# Refining a minibinder against RidA

The target is an actinomycete RidA, a member of the YjgF/YER057c/UK114 family that clears reactive enamine intermediates from the cell.

Target sequence: MRAAHCGKQPPPDGGRTWASAGNHPYGSARGPAEIPLRPVTQAVRLIRMTAEISRINPDQLHPTPGYHHITVVEAGRTAFLAGQCPLDRDGALVGPGDLDVQIDQVAANALLALAAVGAEPSRVVRSVIYVVSDDVTELGAAWRRLTGSVIGPAFTTASTLLGVARLGFPGQLIEVDLTAALSG

Starting binder, 72 residues: VEDLDDDELQELVDEIRDVAEELAEERDDDDPGGVIMQEYRFRGRRFFFAFNPKTGSLLIIDEDGRVVFVRR

A model of the two together, with the target as the first chain:
């Protein structure tokens, strides 16, 4: 229980703070409002559930290296993250010319973005990984570094890995786009 | 770029590992638990760490948002 004792953001403007511990995004889901089950004749019982995520690989499709062909999510809130880039808090590129450093920075940024909405990496239901490269060996290495990172569980659902000619920030070699299913 | 020297970085990493392992023990085996994330203050600076107790992965970010340590 470490309170955020950074007190306050600098007064105003542009300064960023890390998220304070203990805040929940509330208010949203209630169980199914929804929900019950009663051993007797009671009213609906709230069910405290994380939205169910199903990972499906039909036998007729090729085996996959960690991701799944299909991910199904029960109804609930969905967070669409902007593509995460290897920038620091001020928007400066971290790791120019170094894909591995950039991957680590993107993983950190993605984790912070997920944390801002209370989502663990295992709640990611869709990911797209863009790597500036025409070398499939490099794409595979990027995949392995991401799957071995602190956000590795994010890459167990539906996923796409692409080599691309360029990304949006100068010197950027990787971008990761995530969608997460939030708890109610 | 303001870097910690090697001894300072190692001290930071050791202190964070100890805290992260204590937090993981408090979570109990019944909590499938995801990544433990927490602020940590070291020598007047703020850091953030992320620790996955199932894999042992650790990542530390400084107050400028830059990764300063990774162990997978």
């Amino acid at each position: 229980m470490r309170a955020a004792h950074c007190g306050k953001q600098p007064p105003p403007d542009g300064g960023r703070t890390w998220a304070s511990a203990g805040n929940h995004p509330y208010g949203s889901a209630r169980g199914p409002a929804e929900i019950p089950l009663r051993p007797v004749t009671q009213a609906v019982r709230l069910i405290r559930m994380t939205a169910e995520i199903s990972r499906i690989n039909p036998d007729q499709l090729h085996p996959t290296p960690g991701y799944h062909h299909i991910t199904v999510v029960e109804a609930g809130r969905t967070a669409f993250l902007a593509g995460q880039c290897p920038l620091d808090r001020d928007g400066a590129l971290v790791g120019p010319g170094d894909l591995d450093v950039q991957i680590d920075q993107v993983a950190a940024n993605a984790l912070l973005a997920l944390a801002a909405v209370g989502a663990e990496p295992s709640r990611v239901v869709r990911s797209v990984i863009y790597v500036v490269s025409d070398d499939v060996t490099e794409l595979g290495a990027a995949w392995r570094r991401l799957t071995g990172s602190v956000i590795g569980p994010a890459f167990t659902t539906a996923s796409t890995l692409l080599g691309v000619a360029r990304l949006g920030f100068p010197g950027q070699l990787i971008e990761v786009d995530l969608t997460a299913a939030l708890s109610g | 770029v303001e870097d910690l020297d090697d001894d300072e970085l190692q001290e930071l990493v050791d202190e964070i590992r100890d805290v992260a392992e204590e937090l993981a023990e408090e979570r109990d085996d019944d909590d499938p638990g995801g990544v433990i994330m927490q602020e940590y203050r070291f020598r007047g600076r703020r850091f953030f760490f992320a620790f996955n107790p199932k894999t042992g992965s650790l990542l530390i970010i400084d107050e400028d948002g830059r990764v300063v340590f990774v162990r997978r």

The site combines a helical face of the target, including Gln105, Ala108, Leu111 and Leu112, with loops carrying Arg89, Glu120 and Val150. The binder meets it with strands and loops. Every structure and effect here comes from comparing computed models, with nothing measured.

## Step 1: Position 19

Binder valine 19, a helix residue with no consistent target contact, changes to serine. The predicted effect on binding is essentially nil. The binder repositions, but serine finds no steady partner either, and the starting sequence remains the working design.

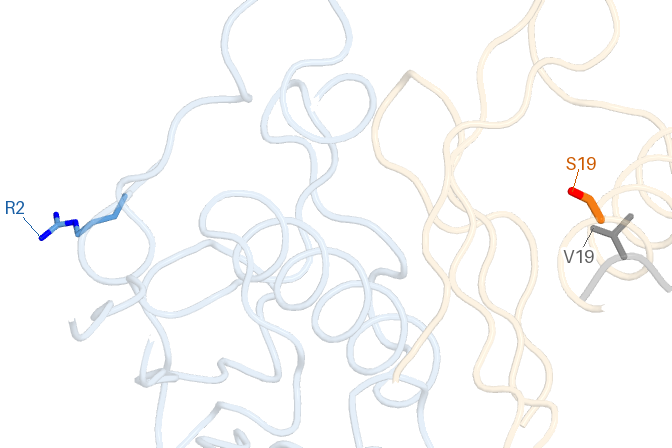
Valine 19 to serine near target Arg2, with the old side chain gray, the new one orange and target residues blue. The close-ups each come from a single predicted structure, whose polar contacts are dashed; some don't hold up in repeat predictions, and the text doesn't count them.

## Step 2: Positions 58 and 67

Leucine 58 becomes phenylalanine and valine 67 becomes methionine. Leu58 grazes target Val150, while Val67 rests against target Gln105 and hydrogen-bonds to it through the backbone.

Interaction is predicted to be disfavoured, and the pair is dropped. No reliable bound arrangement emerges. Added bulk may be responsible, at either position or both.

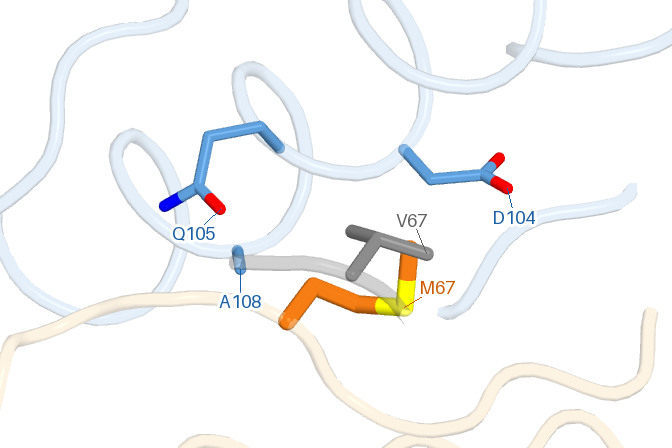
Valine 67 to methionine, with target Asp104, Gln105 and Ala108.

## Step 3: Positions 34 and 36

Glycine 34 becomes lysine and isoleucine 36 becomes leucine. Gly34 brushes target Glu120, and Ile36 has no steady partner.

The computed verdict is favourable, so both enter the working design. The binder resettles with Lys34 against Glu120, while Leu36 stays unengaged. A positive side chain plausibly suits that acidic neighbour, though the two replacements cannot be credited separately.

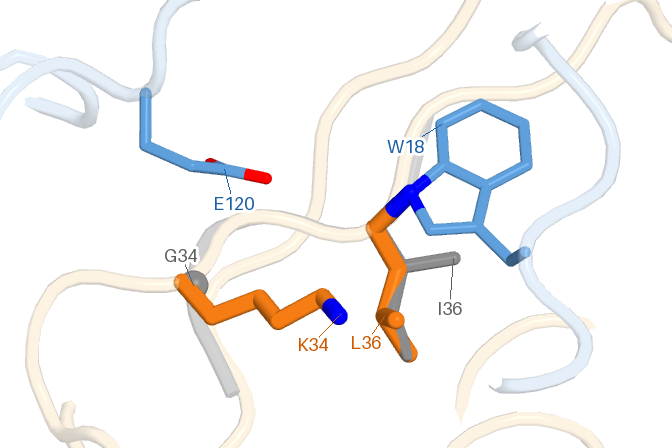
Glycine 34 to lysine and isoleucine 36 to leucine, with target Trp18 and Glu120 and the old binder overlaid on the new pose.

## Step 4: Position 34

Lysine 34, lying against target Glu120, changes to arginine. Predicted affinity stays about where it was. Arginine keeps the contact, suggesting that either long, positive side chain serves. Lysine is retained.

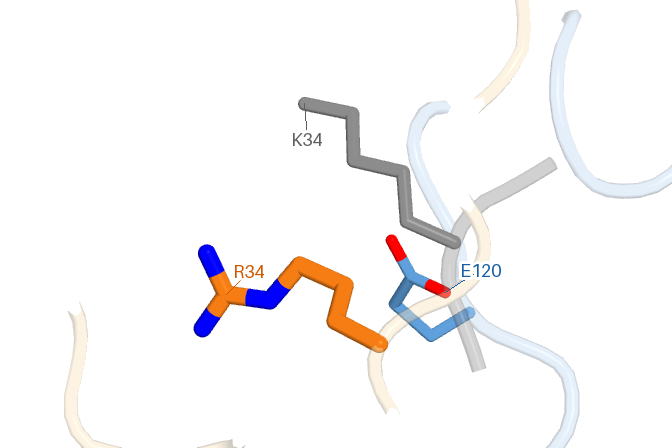
Lysine 34 to arginine, beside target Glu120.

## Step 5: Position 39

Glutamate 39, a strand residue without a steady target contact, shortens to aspartate. The modelled variant performs on par with the working design and is not kept. Aspartate is equally unengaged. Binder Arg46 moves away from the like-charged target Arg89, with no evident net benefit.

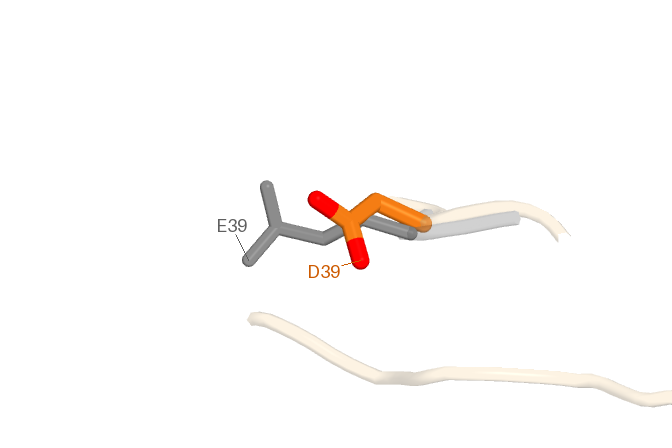
Glutamate 39 to aspartate, with no target residue near enough to draw.

## Step 6: Position 67

Valine 67 changes to leucine. The valine nestles against target Asp104 and Gln105, with a backbone hydrogen bond to the latter.

Predicted binding drops sharply, and valine stays. As with the methionine-containing variant, the model cannot place the binder convincingly. This spot probably lacks room for a longer side chain.

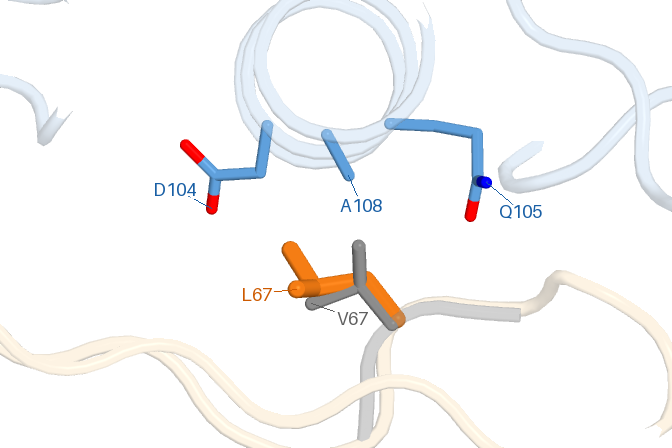
Valine 67 to leucine, overlaid on the earlier pose with target Asp104, Gln105 and Ala108.

## Step 7: Position 50

Alanine 50, on a strand in light contact with target Leu111 and Val150, becomes glutamine. Interaction is predicted to be strongly disfavoured, so alanine remains. No dependable complex forms in the model. A larger, polar group likely fits poorly in this tight, hydrophobic space.

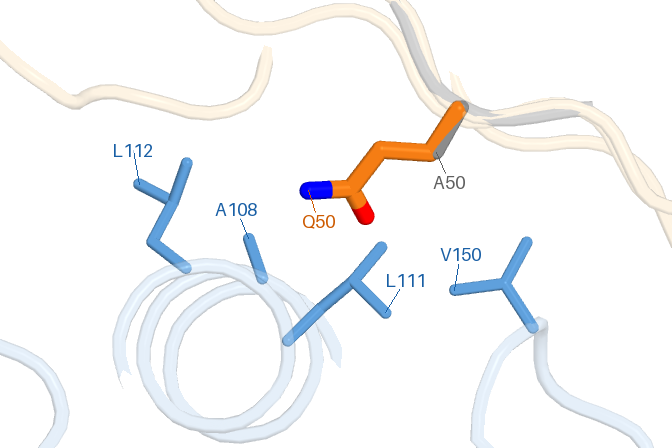
Alanine 50 to glutamine, overlaid on the earlier pose with target Ala108, Leu111, Leu112 and Val150.

## Step 8: Position 33

Glycine 33, a loop residue that skims target Glu120, changes to leucine. The prediction is favourable, and leucine joins the working design.

Leu33 lies against target Ser122 and Pro153. As the binder adjusts, its Lys34 forms a salt bridge with Glu120, its Val35 reaches Pro153 and its Met37 meets Glu120. The added nonpolar surface seems to seat the whole loop better.

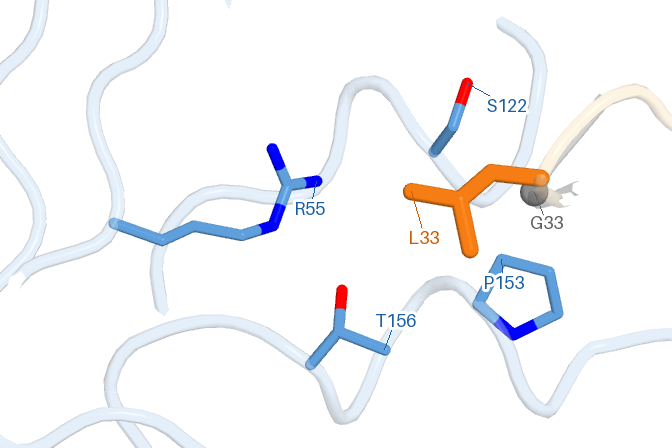
Glycine 33 to leucine, with target Arg55, Ser122, Pro153 and Thr156 and the old binder overlaid on the new pose.

## Step 9: Position 72

Arginine 72 becomes asparagine. This terminal arginine touches target Gly148, Ser149 and the similarly charged Arg145.

Predicted affinity rises, and the replacement is kept. Asn72 holds on to Gly148 and Ser149 without contacting Arg145, probably relieving repulsion. Binder Glu63 also gains a backbone hydrogen bond to target Arg89.

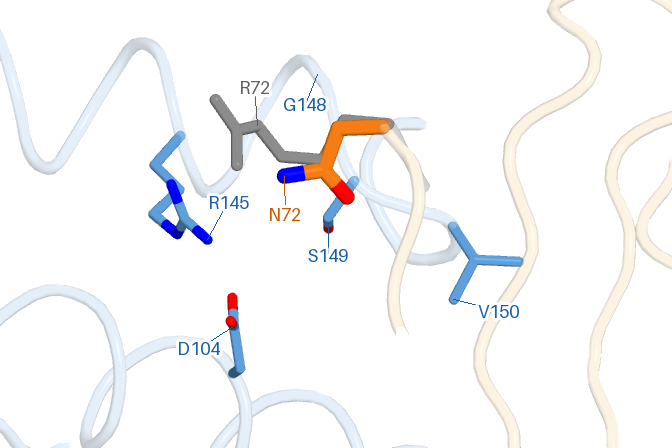
Arginine 72 to asparagine, with target Arg145, Gly148 and Ser149 and the old binder overlaid on the new pose.

## Step 10: Positions 39 and 64

Glutamate 39 becomes threonine and aspartate 64 becomes tyrosine. Glu39 now grazes target Trp18, and Asp64 shares a backbone hydrogen bond with target Arg89.

The variant is predicted to match the working design and is set aside. Thr39 meets target Ile35, while binder Met37 leaves target Ala115. Tyr64 preserves the bond to Arg89, which needs only main-chain atoms.

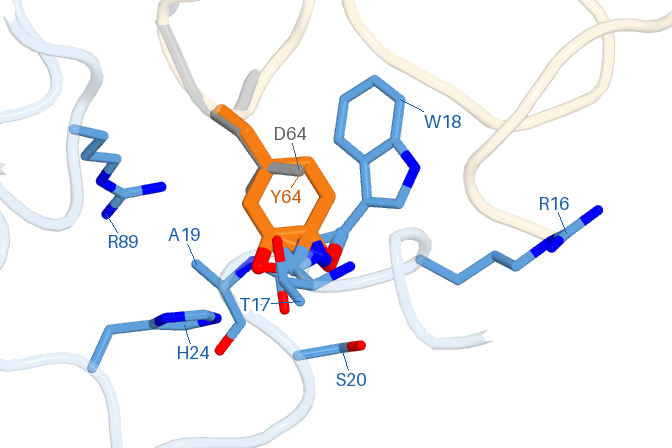
Aspartate 64 to tyrosine, with target Trp18, His24 and Arg89 and the old binder overlaid on the new pose.

## Step 11: Position 39

Glutamate 39, at the fringe of target Trp18, changes to proline. This does essentially nothing to predicted binding, and glutamate stays. Proline makes no steady contact, so the faint touch on Trp18 appears dispensable.

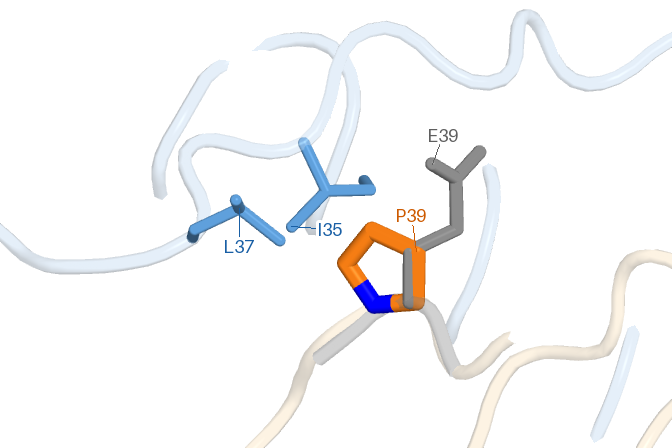
Glutamate 39 to proline, with target Ile35 and Leu37 and the old binder overlaid on the new pose.

## Step 12: Positions 37 and 65

Methionine 37 and glycine 65 both become alanine. Met37 covers target Leu111, Ala115 and Glu120, while the Gly65 backbone hydrogen-bonds to target Gln105.

Modelled interaction is about unaffected, and neither is adopted. Ala37 loses the methionine's contacts, and binder Val35 loses its backbone bond to Glu120. Ala65 keeps the Gln105 bond and adds contact with target Asp88 and Arg89, so gains and losses may cancel.

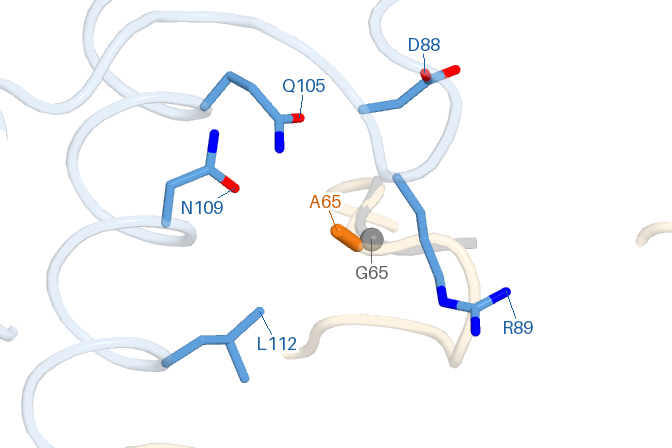
Glycine 65 to alanine, with target Asp88, Arg89 and Gln105.

## Step 13: Positions 59 and 72

Leucine 59 becomes isoleucine and asparagine 72 reverts to arginine. Leu59 sits against target Ala108, Leu111 and Val150, and Asn72 against Gly148 and Ser149.

The computed result is strongly unfavourable, and both are discarded. Ile59 no longer reaches Leu111, and Arg72 again crowds target Arg145. Step 9 suggests that the charge clash contributes, but isoleucine's share is unknown.

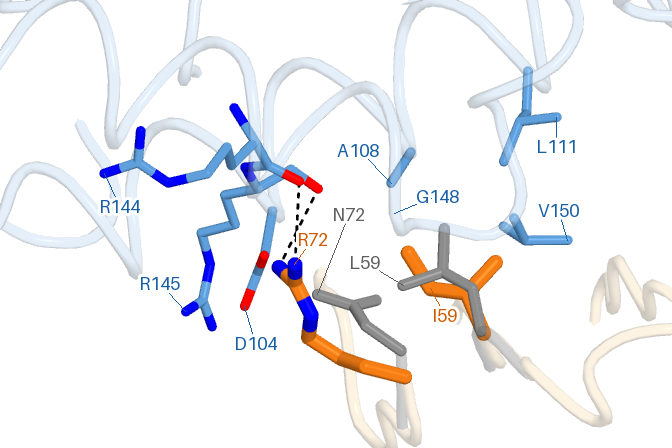
Leucine 59 to isoleucine and asparagine 72 to arginine, with target Ala108, Leu111, Arg145 and Val150.

## Step 14: Position 52

Asparagine 52, a strand residue just within reach of target Val150 and Pro153, changes to arginine. Predicted affinity rises, and arginine is carried forward.

Arg52 hydrogen-bonds to the backbone of target Thr147 and Ser149 and lies along Gly152 and Pro153. Binder Ser57 gains a bond to the backbone of target Gly148. Arginine's length and hydrogen-bond donors likely suit the exposed carbonyls here.

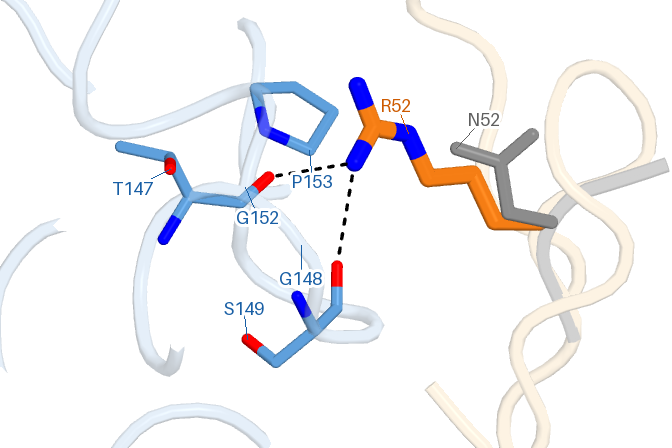
Asparagine 52 to arginine, with target Thr147, Ser149, Gly152 and Pro153 and the old binder overlaid on the new pose.

## Step 15: Position 3

Aspartate 3, which has no steady target contact, becomes tyrosine. The modelled variant performs level with the working design and is not kept. Tyrosine also finds no partner, and binder Met37 slips off target Ala115 at little apparent cost.

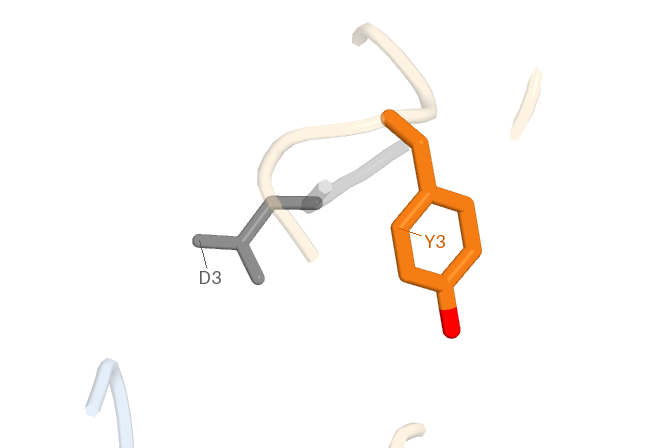
Aspartate 3 to tyrosine, with the old binder overlaid on the new pose and no target residue near enough to draw.

## Step 16: Position 39

Glutamate 39, currently without a steady partner, changes to proline in the updated working design. Predicted binding is reduced, so glutamate remains.

Proline makes no lasting contact, and binder Phe48 loses touch with target Ala115. The same replacement was neutral in step 11, so its effect may depend on the surrounding sequence and pose.

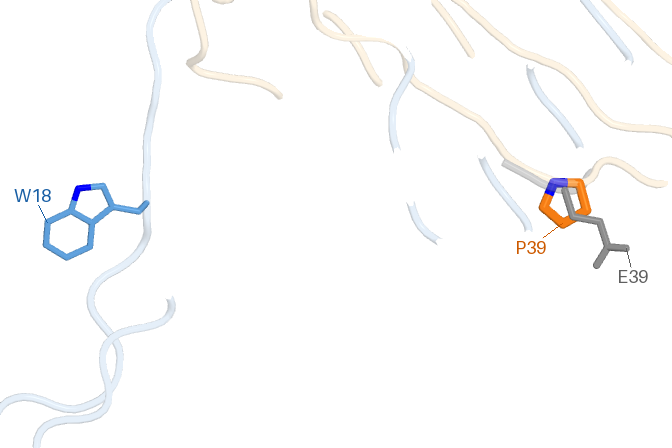
Glutamate 39 to proline, near target Trp18.

## Step 17: Position 38

Glutamine 38, a loop residue with no consistent target contact, becomes phenylalanine. Interaction is predicted to be disfavoured, and glutamine stays.

Phe38 gains no steady partner, while binder Met37 loses target Ala115 and binder Arg52 loses target Gly152. The cost seems indirect, arising as the binder moves.

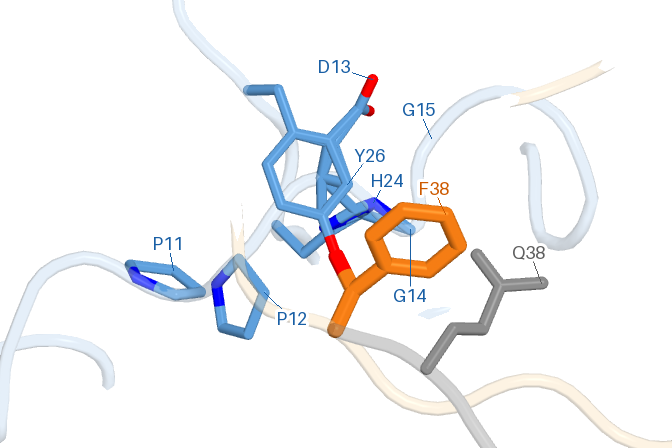
Glutamine 38 to phenylalanine, with target Pro11 through Gly15, His24 and Tyr26.

## What this target wants

The best design comes from step 14 and carries Leu33, Lys34, Leu36, Arg52 and Asn72. It is predicted to bind far better than the start, with a confidently modelled interface.

Final sequence: VEDLDDDELQELVDEIRDVAEELAEERDDDDPLKVLMQEYRFRGRRFFFAFRPKTGSLLIIDEDGRVVFVRN

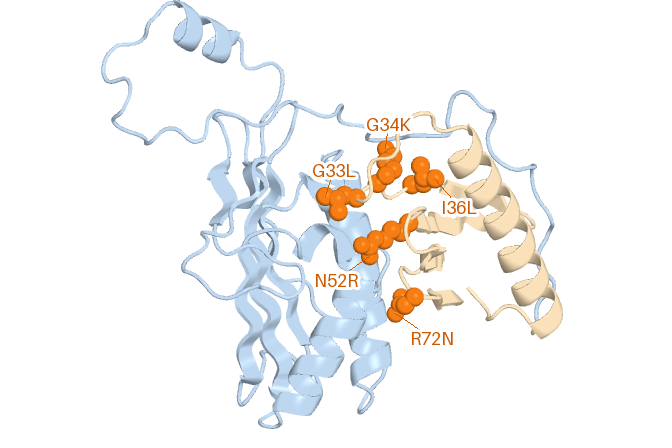
The final complex, with the target pale blue, the binder pale orange and side chains that differ from the start as orange spheres.

The predictions favour a nonpolar centre, with binder Phe48, Ala50, Leu59 and Ile61 covering target Ala108, Leu111, Leu112, Ala115 and Val150. Compact residues suit positions 50 and 67, and the binder backbone at 64, 65 and 67 bonds to target Arg89 and Gln105.

Around that centre, they favour leucine at 33 against target Pro153, lysine or arginine at 34 beside Glu120, arginine at 52 reaching the backbone of Thr147 and Ser149, and neutral asparagine at 72.

They argue against a bulky polar residue at 50, a longer side chain at 67 and a positive charge at 72 near target Arg145. Phenylalanine at 38 and proline at 39 also warrant caution, since even residues without steady contacts can unsettle the modelled interface.